Client: The target is a phage baseplate assembly protein from Enterobacteriaceae.

Target sequence: MIGMDRRTGRAVSDTEQLISRLGQVMTTPKGARNRLRDFGSDVLKYYSANITPTTALLMKSAASDALTEPVNGLLDFECSKINIHPREAGCVMEFVGVFNGKTETVSVPLNV

Starting minibinder: DEDEEVIKKVSEEERELMVLLGYPIFKRIMEIVREGIRKGDEEEMRRKLREYLSLFSPEDLRLFRISFKLYLRFKERYADKYGFD

Predicted structure:
Amino acid sequence: MIGMDRRTGRAVSDTEQLISRLGQVMTTPKGARNRLRDFGSDVLKYYSANITPTTALLMKSAASDALTEPVNGLLDFECSKINIHPREAGCVMEFVGVFNGKTETVSVPLNV
Amino acid sequence: DEDEEVIKKVSEEERELMVLLGYPIFKRIMEIVREGIRKGDEEEMRRKLREYLSLFSPEDLRLFRISFKLYLRFKERYADKYGFD
């Protein structure tokens, strides 16, 4: 019988931390933290009730810049694709990339 | 030409957003190229460009091409509002 152990929980915790970090960065406007003014992204700056191809691309561009900013702490995630999935209320940003040698897909809902 | 047909049909509001879009992607591409030249590492430069551009769909890249043309054409009109240099 295969049971849960702390090593398995720690590996899931690392992935859960990535999901949390990515979500925090993409939903925190730059300048919202006084001591870490470069932390965050401009993603929500371009978010609108009506997602268009232009606003979606602006959001992708802002997200891609945020992924490479060292203060955001996301350099351990090698993103290979960013998708914007419109929803009736807002959208979902989907990030596909490699983390700890495994392909991860992280979804960040934007409904502000 | 096809790009000019799209440019003619774009509303003033959409044109402003496309001008805003055209610079950031170009700037990132130029940063990758400049680093490759500085390091003398063309293979790494090409790899980084492929990785960056793979984030975008073919439709995104067509939109970027048109947006960059609009940026070059209209950047002076919006420079005061957005601080273009």
């Amino acid at each position: 019988m295969i049971g849960m152990d702390r090593r398995t929980g720690r590996a899931v915790s690392d992935t859960e931390q990535l999901i949390s970090r990515l979500g925090q960065v993409m939903t925190t406007p730059k300048g919202a933290r006084n001591r870490l003014r470069d932390f965050g992204s401009d993603v929500l700056k371009y978010y609108s009730a009506n997602i268009t191809p232009t606003t979606a691309l602006l959001m992708k561009s802002a997200a891609s810049d945020a992924l490479t900013e060292p203060v955001n702490g996301l350099l351990d995630f090698e993103c290979s694709k960013i998708n914007i999935h419109p929803r009736e209320a807002g959208c979902v940003m989907e990030f596909v990339g490699v983390f700890n040698g495994k392909t991860e897909t992280v979804s960040v809902p934007l409904n502000v | 030409d096809e790009d000019e047909e799209v440019i003619k049909k774009v509303s003033e509001e959409e044109r402003e957003l496309m001008v805003l879009l055209g610079y950031p992607i170009f700037k990132r591409i130029m940063e990758i190229v400049r680093e490759g030249i500085r390091k003398g590492d063309e293979e790494e430069m090409r790899r980084k460009l492929r990785e960056y551009l793979s984030l975008f769909s073919p439709e995104d890249l067509r939109l970027f091409r048109i947006s960059f043309k609009l940026y070059l054409r209209f950047k002076e009109r919006y420079a005061d509002k957005y601080g273009f240099d």

Consultant: Every structure and every change in binding we discuss is a computed prediction, not a measurement.

Client: The first round puts F68L into the binder. What happens?

Consultant: Phe68, in helix 4, has no stable contact with the target. The variant comes out behind in the prediction. Leucine makes no contact either, but binder Ile25 loses target Leu57 and binder Phe56 loses target Lys60, so the ring may support the interface indirectly.

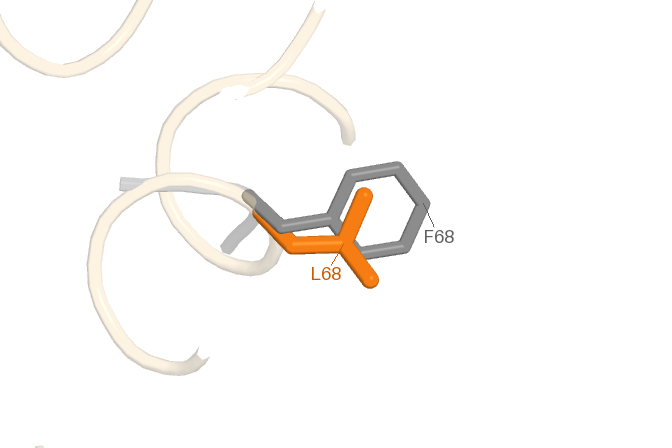
F68L, with no target residue near enough to draw; close-ups show old side chains in gray, new ones in orange and target residues in blue. The close-ups each come from a single predicted structure, whose polar contacts are dashed; a bond that most other predictions lack is treated as absent in the text.

Client: What about R15L?

Consultant: Arg15, in helix 2, also lacks a steady target partner. This is a predicted gain, and the variant becomes the parent. Leucine finds no partner and binder Ile25 loses target Ser61, so the contacts don't explain the improvement.

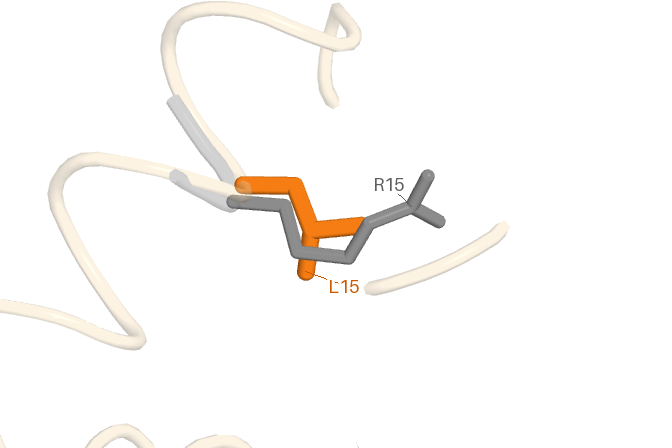
R15L, with no target residue close enough to show.

Client: And R28K, further along that helix?

Consultant: Arg28 forms a salt bridge with the target's Asp65. The prediction is about level, so arginine stays. Lysine only grazes target Asp65 and Thr68, suggesting that a firm bridge is dispensable.

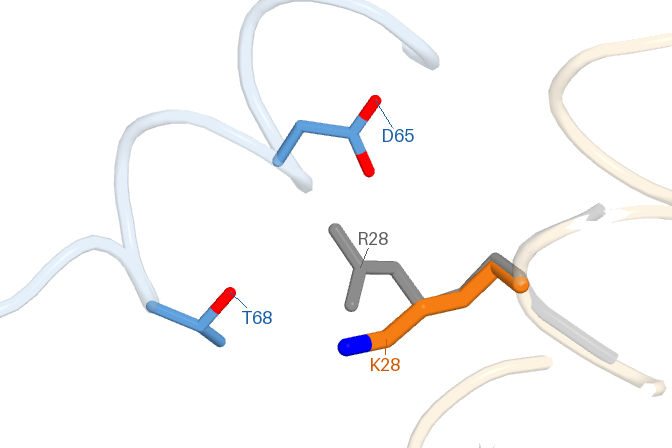
R28K beside target Asp65 and Thr68.

Client: How does L63R do?

Consultant: Leu63, in helix 4, rests against the target's Pro53 and Leu57. The result is a predicted loss. Arginine keeps both contacts and hydrogen-bonds to target Thr54, but that probably fails to repay the cost of placing a charge against a nonpolar patch.

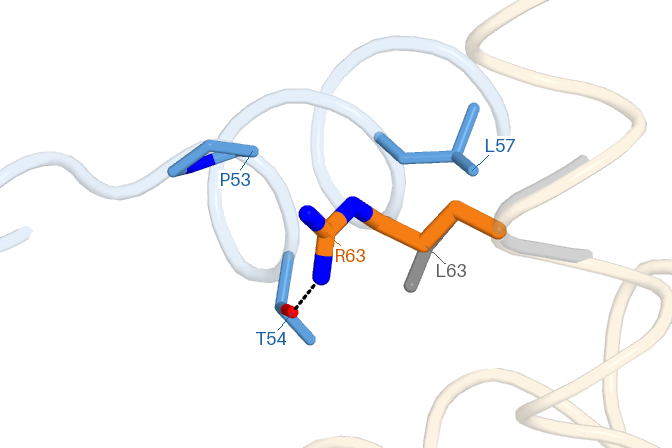
L63R with target Pro53, Thr54 and Leu57.

Client: What does R28L do?

Consultant: It replaces the arginine paired with target Asp65, and comes out far behind in the prediction. Leucine holds no target contact. Binder Phe64 picks up target Leu57, but binder Ile25 loses it, and binder Leu55 loses target Lys81 and Ile82. Since lysine is tolerated, a greasy side chain near the aspartate may be the trouble.

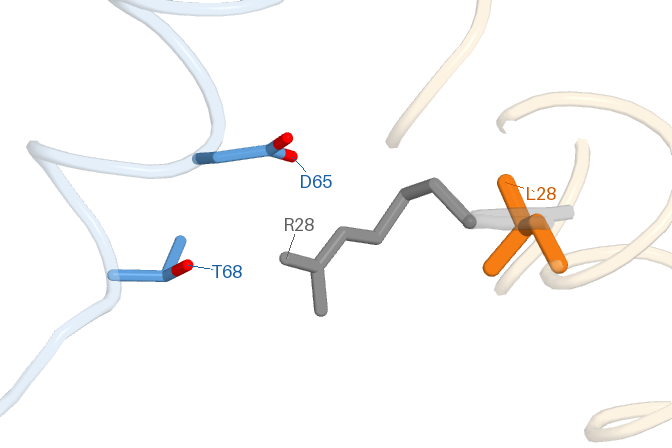
R28L near target Asp65 and Thr68.

Client: Next is L17S.

Consultant: Leu17, in helix 2, brushes the target's Thr54, Thr55 and Leu58. The predicted loss is large. Serine reaches only Thr54, lightly, and binder Glu14 loses its hydrogen bond to that residue. In this parent, leucine may help position that stretch of helix.

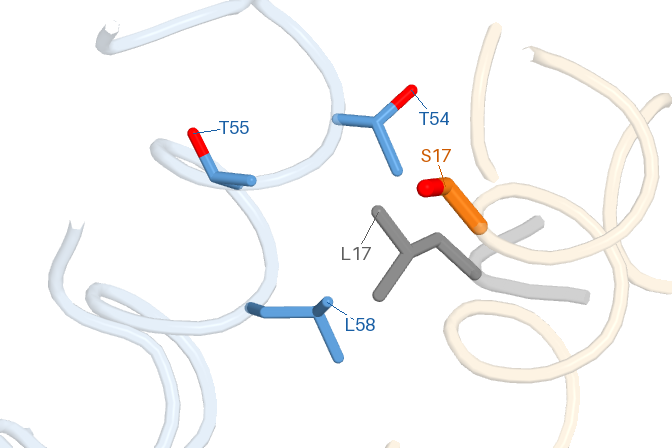
L17S with target Thr54, Thr55 and Leu58.

Client: And L21A, a turn away?

Consultant: Leu21 lies against the target's Thr54, Leu57 and Leu58. Alanine comes out ahead in the prediction and joins R15L in the parent. It keeps only Leu58, while binder Phe56 gains target Ser61. A smaller side chain plausibly lets the surrounding surfaces fit together better.

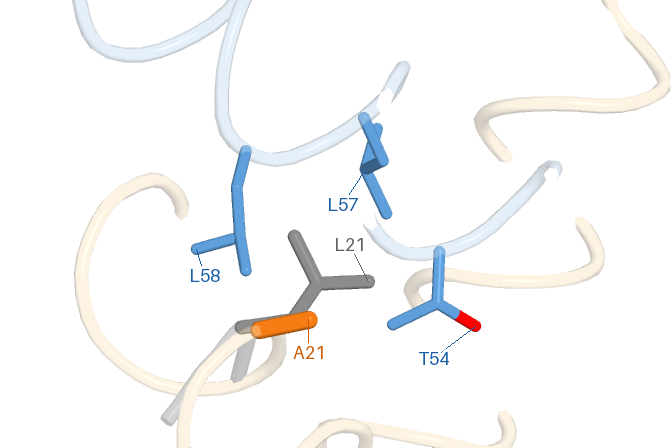
L21A facing target Thr54, Leu57 and Leu58.

Client: What follows from F64Y?

Consultant: Phe64, in helix 4, just reaches target Leu57. Predicted binding hardly changes, and the parent stands. Tyrosine makes the same glancing contact, its hydroxyl apparently adding nothing useful.

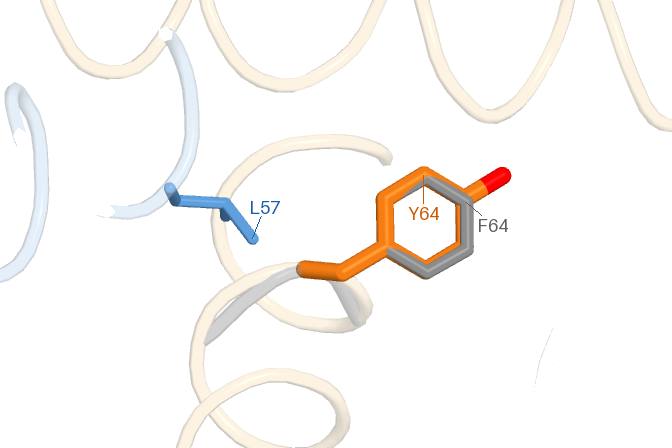
F64Y beside target Leu57.

Client: How about L55H?

Consultant: Leu55, in helix 3, sits along the target strand from Cys79 to Ile82, with a backbone-to-backbone hydrogen bond to Ile82. The prediction is roughly even, so leucine remains. Histidine contacts target Ser64, Cys79, Ser80 and Ile82, hydrogen-bonding to Ser64 and the Cys79 backbone. Binder Tyr52 and Ser54 also gain packing against target Ser64 and Ser80, respectively. These additions may simply offset the lost Lys81 contact and Ile82 bond.

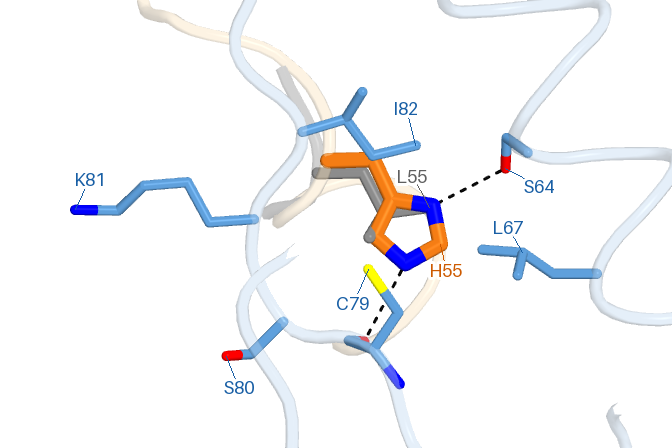
L55H among target Ser64, Leu67 and Cys79 through Ile82.

Client: What happens with D60N?

Consultant: Asp60, in helix 4, touches the target's Leu57 and Lys60 and forms a salt bridge with the lysine. This substitution brings a large predicted loss. Asparagine cannot be placed reliably, so its contacts are unknown. It is nearly the same size but neutral, which points to the charge pairing as important.

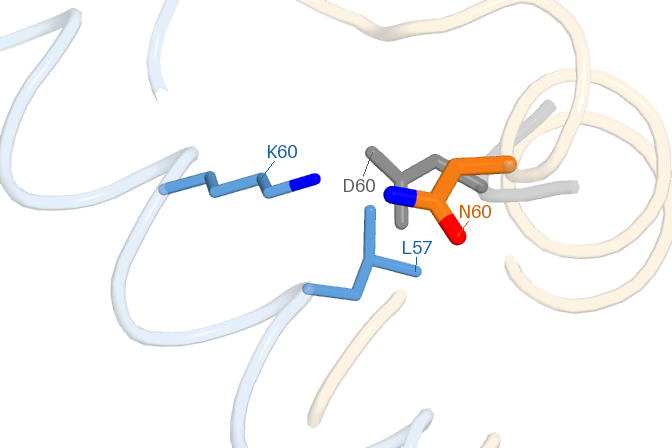
D60N with target Leu57 and Lys60.

Client: And P24D?

Consultant: Pro24, in helix 2, skims target Leu58 and Ser61. The variant roughly ties in the prediction and is set aside. Aspartate lightly touches those two and target Tyr46, while binder Phe56 loses Ser61. The position seems peripheral.

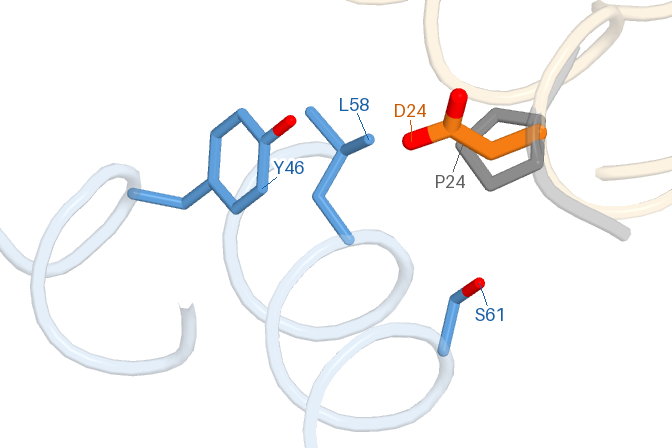
P24D near target Tyr46, Leu58 and Ser61.

Client: What about D85N?

Consultant: Asp85 ends the binder in a loop, without a lasting target contact. Predicted binding is essentially unchanged, and aspartate stays. Asparagine has no partner either, so this charge probably matters little to the interface.

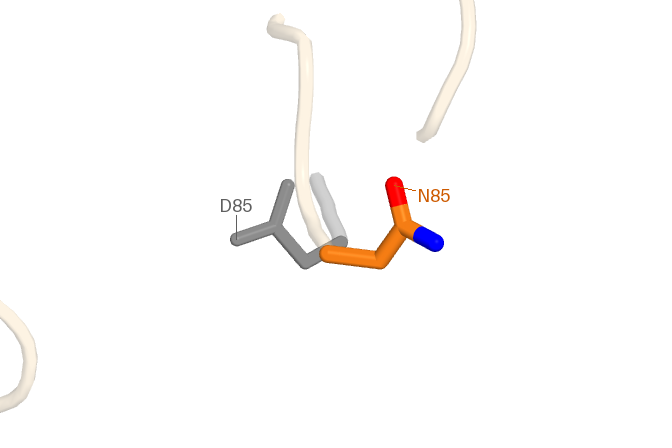
D85N, with no target residue within drawing range.

Client: How does F56M fare?

Consultant: Phe56, in the loop between helices 3 and 4, presses against the target's Leu57, Lys60 and Ser61. Methionine falls behind in the prediction. It merely grazes Leu57, and although binder Ile25 regains Ser61, binder Leu55 loses its backbone bond to target Ile82. The broad, rigid ring likely fills this space and steadies its neighbor better than a flexible chain can.

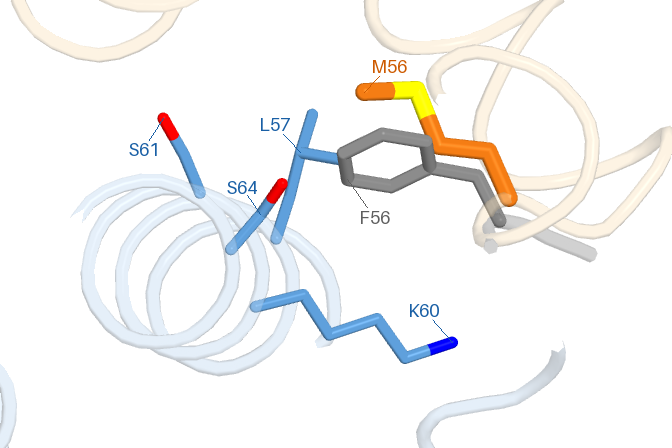
F56M with target Leu57, Lys60, Ser61 and Ser64.

Client: L17S comes up again, now on the parent carrying Ala21.

Consultant: Here Leu17 rests on target Thr54 and Leu58. This time the prediction is about level, and leucine is retained. Serine touches both only faintly. The parents in the two rounds differ only by L21A, so the earlier penalty appears to depend on context. Perhaps it matters that this parent already lacks the bond from binder Glu14 to target Thr54.

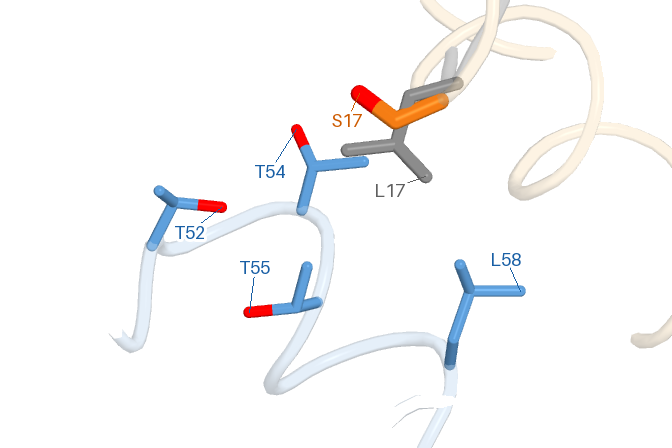
L17S beside target Thr52, Thr54, Thr55 and Leu58.

Client: What does I25L change?

Consultant: Ile25, in helix 2, leans on target Leu57. There is no clear predicted difference, so the parent holds. Leucine keeps that contact, as one might expect of a similarly sized hydrophobic residue.

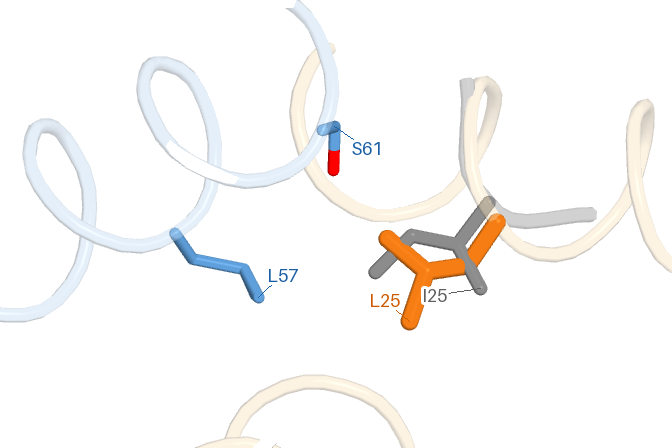
I25L with target Leu57 and Ser61.

Client: And L17M?

Consultant: The starting point is again Leu17 against target Thr54 and Leu58. Methionine draws about even in the prediction and is not adopted. It brushes those residues and target Thr55, further suggesting that close packing here is optional in this parent.

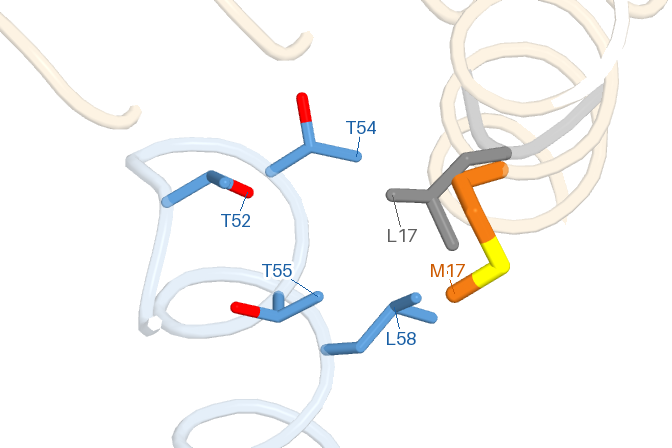
L17M near target Thr52, Thr54, Thr55 and Leu58.

Client: How does A21K turn out?

Consultant: Ala21, in helix 2, sits against target Leu58. Lysine comes out far behind in the prediction, so alanine stays. The modelled placement is too uncertain to give new contacts. A long, charged side chain probably fits poorly in a largely nonpolar spot where even leucine trails alanine.

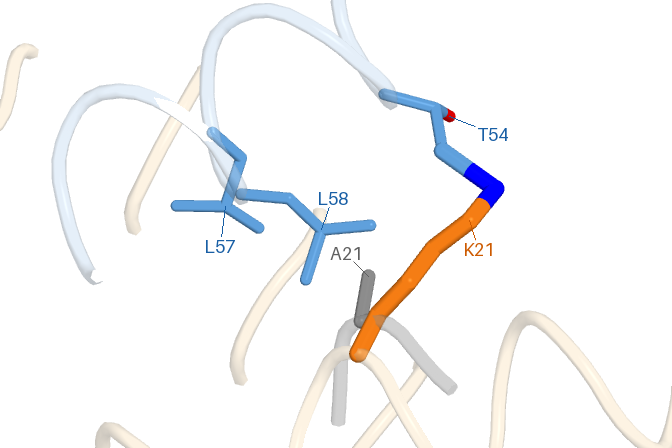
A21K facing target Thr54, Leu57 and Leu58.

Client: What about R28N?

Consultant: In the current parent, Arg28 makes only light contact with target Asp65 and Thr68. Predicted binding stays much the same, and arginine is kept. Asparagine hydrogen-bonds to Asp65. Taken with lysine and leucine, this suggests polarity matters more than positive charge, although those rounds use an earlier parent.

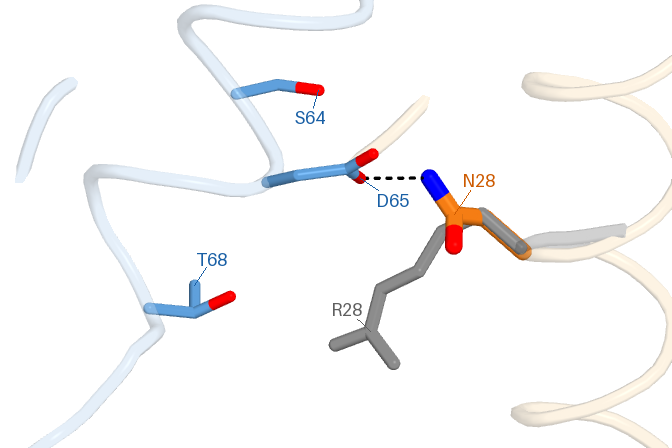
R28N with target Ser64, Asp65 and Thr68.

Client: Which design is best overall?

Consultant: The parent carrying R15L+L21A. It comes out far ahead of the starting design in the prediction, and its interface is modelled with confidence.

Final minibinder: DEDEEVIKKVSEEELELMVLAGYPIFKRIMEIVREGIRKGDEEEMRRKLREYLSLFSPEDLRLFRISFKLYLRFKERYADKYGFD

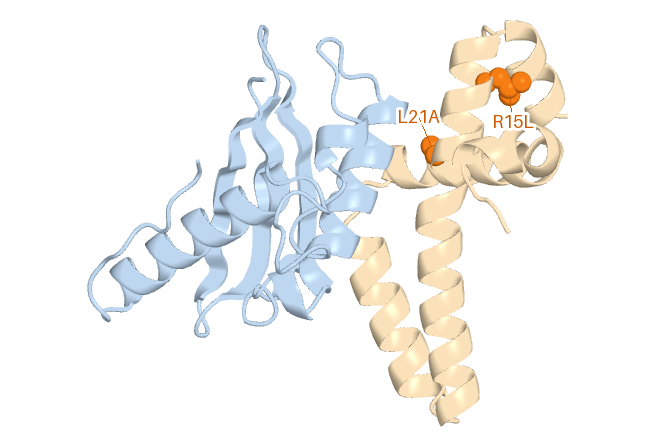
The whole final complex, with the target in pale blue, the binder in pale orange and the side chains changed by R15L+L21A as orange spheres.

Client: So what does this target want from a binder?

Consultant: The predictions favor nonpolar cover for the target helix around Leu57 and Leu58. On the binder, that means a small residue at 21, isoleucine or leucine at 25, a phenylalanine ring at 56 and leucine at 63. They also favor a negative charge at binder position 60, paired with target Lys60, and a polar side chain at 28, near target Asp65. Binder Ser54 and Leu55 hold the target strand from Cys79 to Ile82, with histidine doing about as well at 55. Away from direct contact, binder Leu15 and Phe68 are preferred, for reasons that are less clear.

The changes to avoid, going by the predictions, are a long or charged side chain at binder position 21, arginine at 63, leucine at 28, and removing either the ring at 56 or the charge at 60. Serine at 17 calls for caution, since it is tolerated alongside Ala21 but brings a large predicted loss alongside Leu21.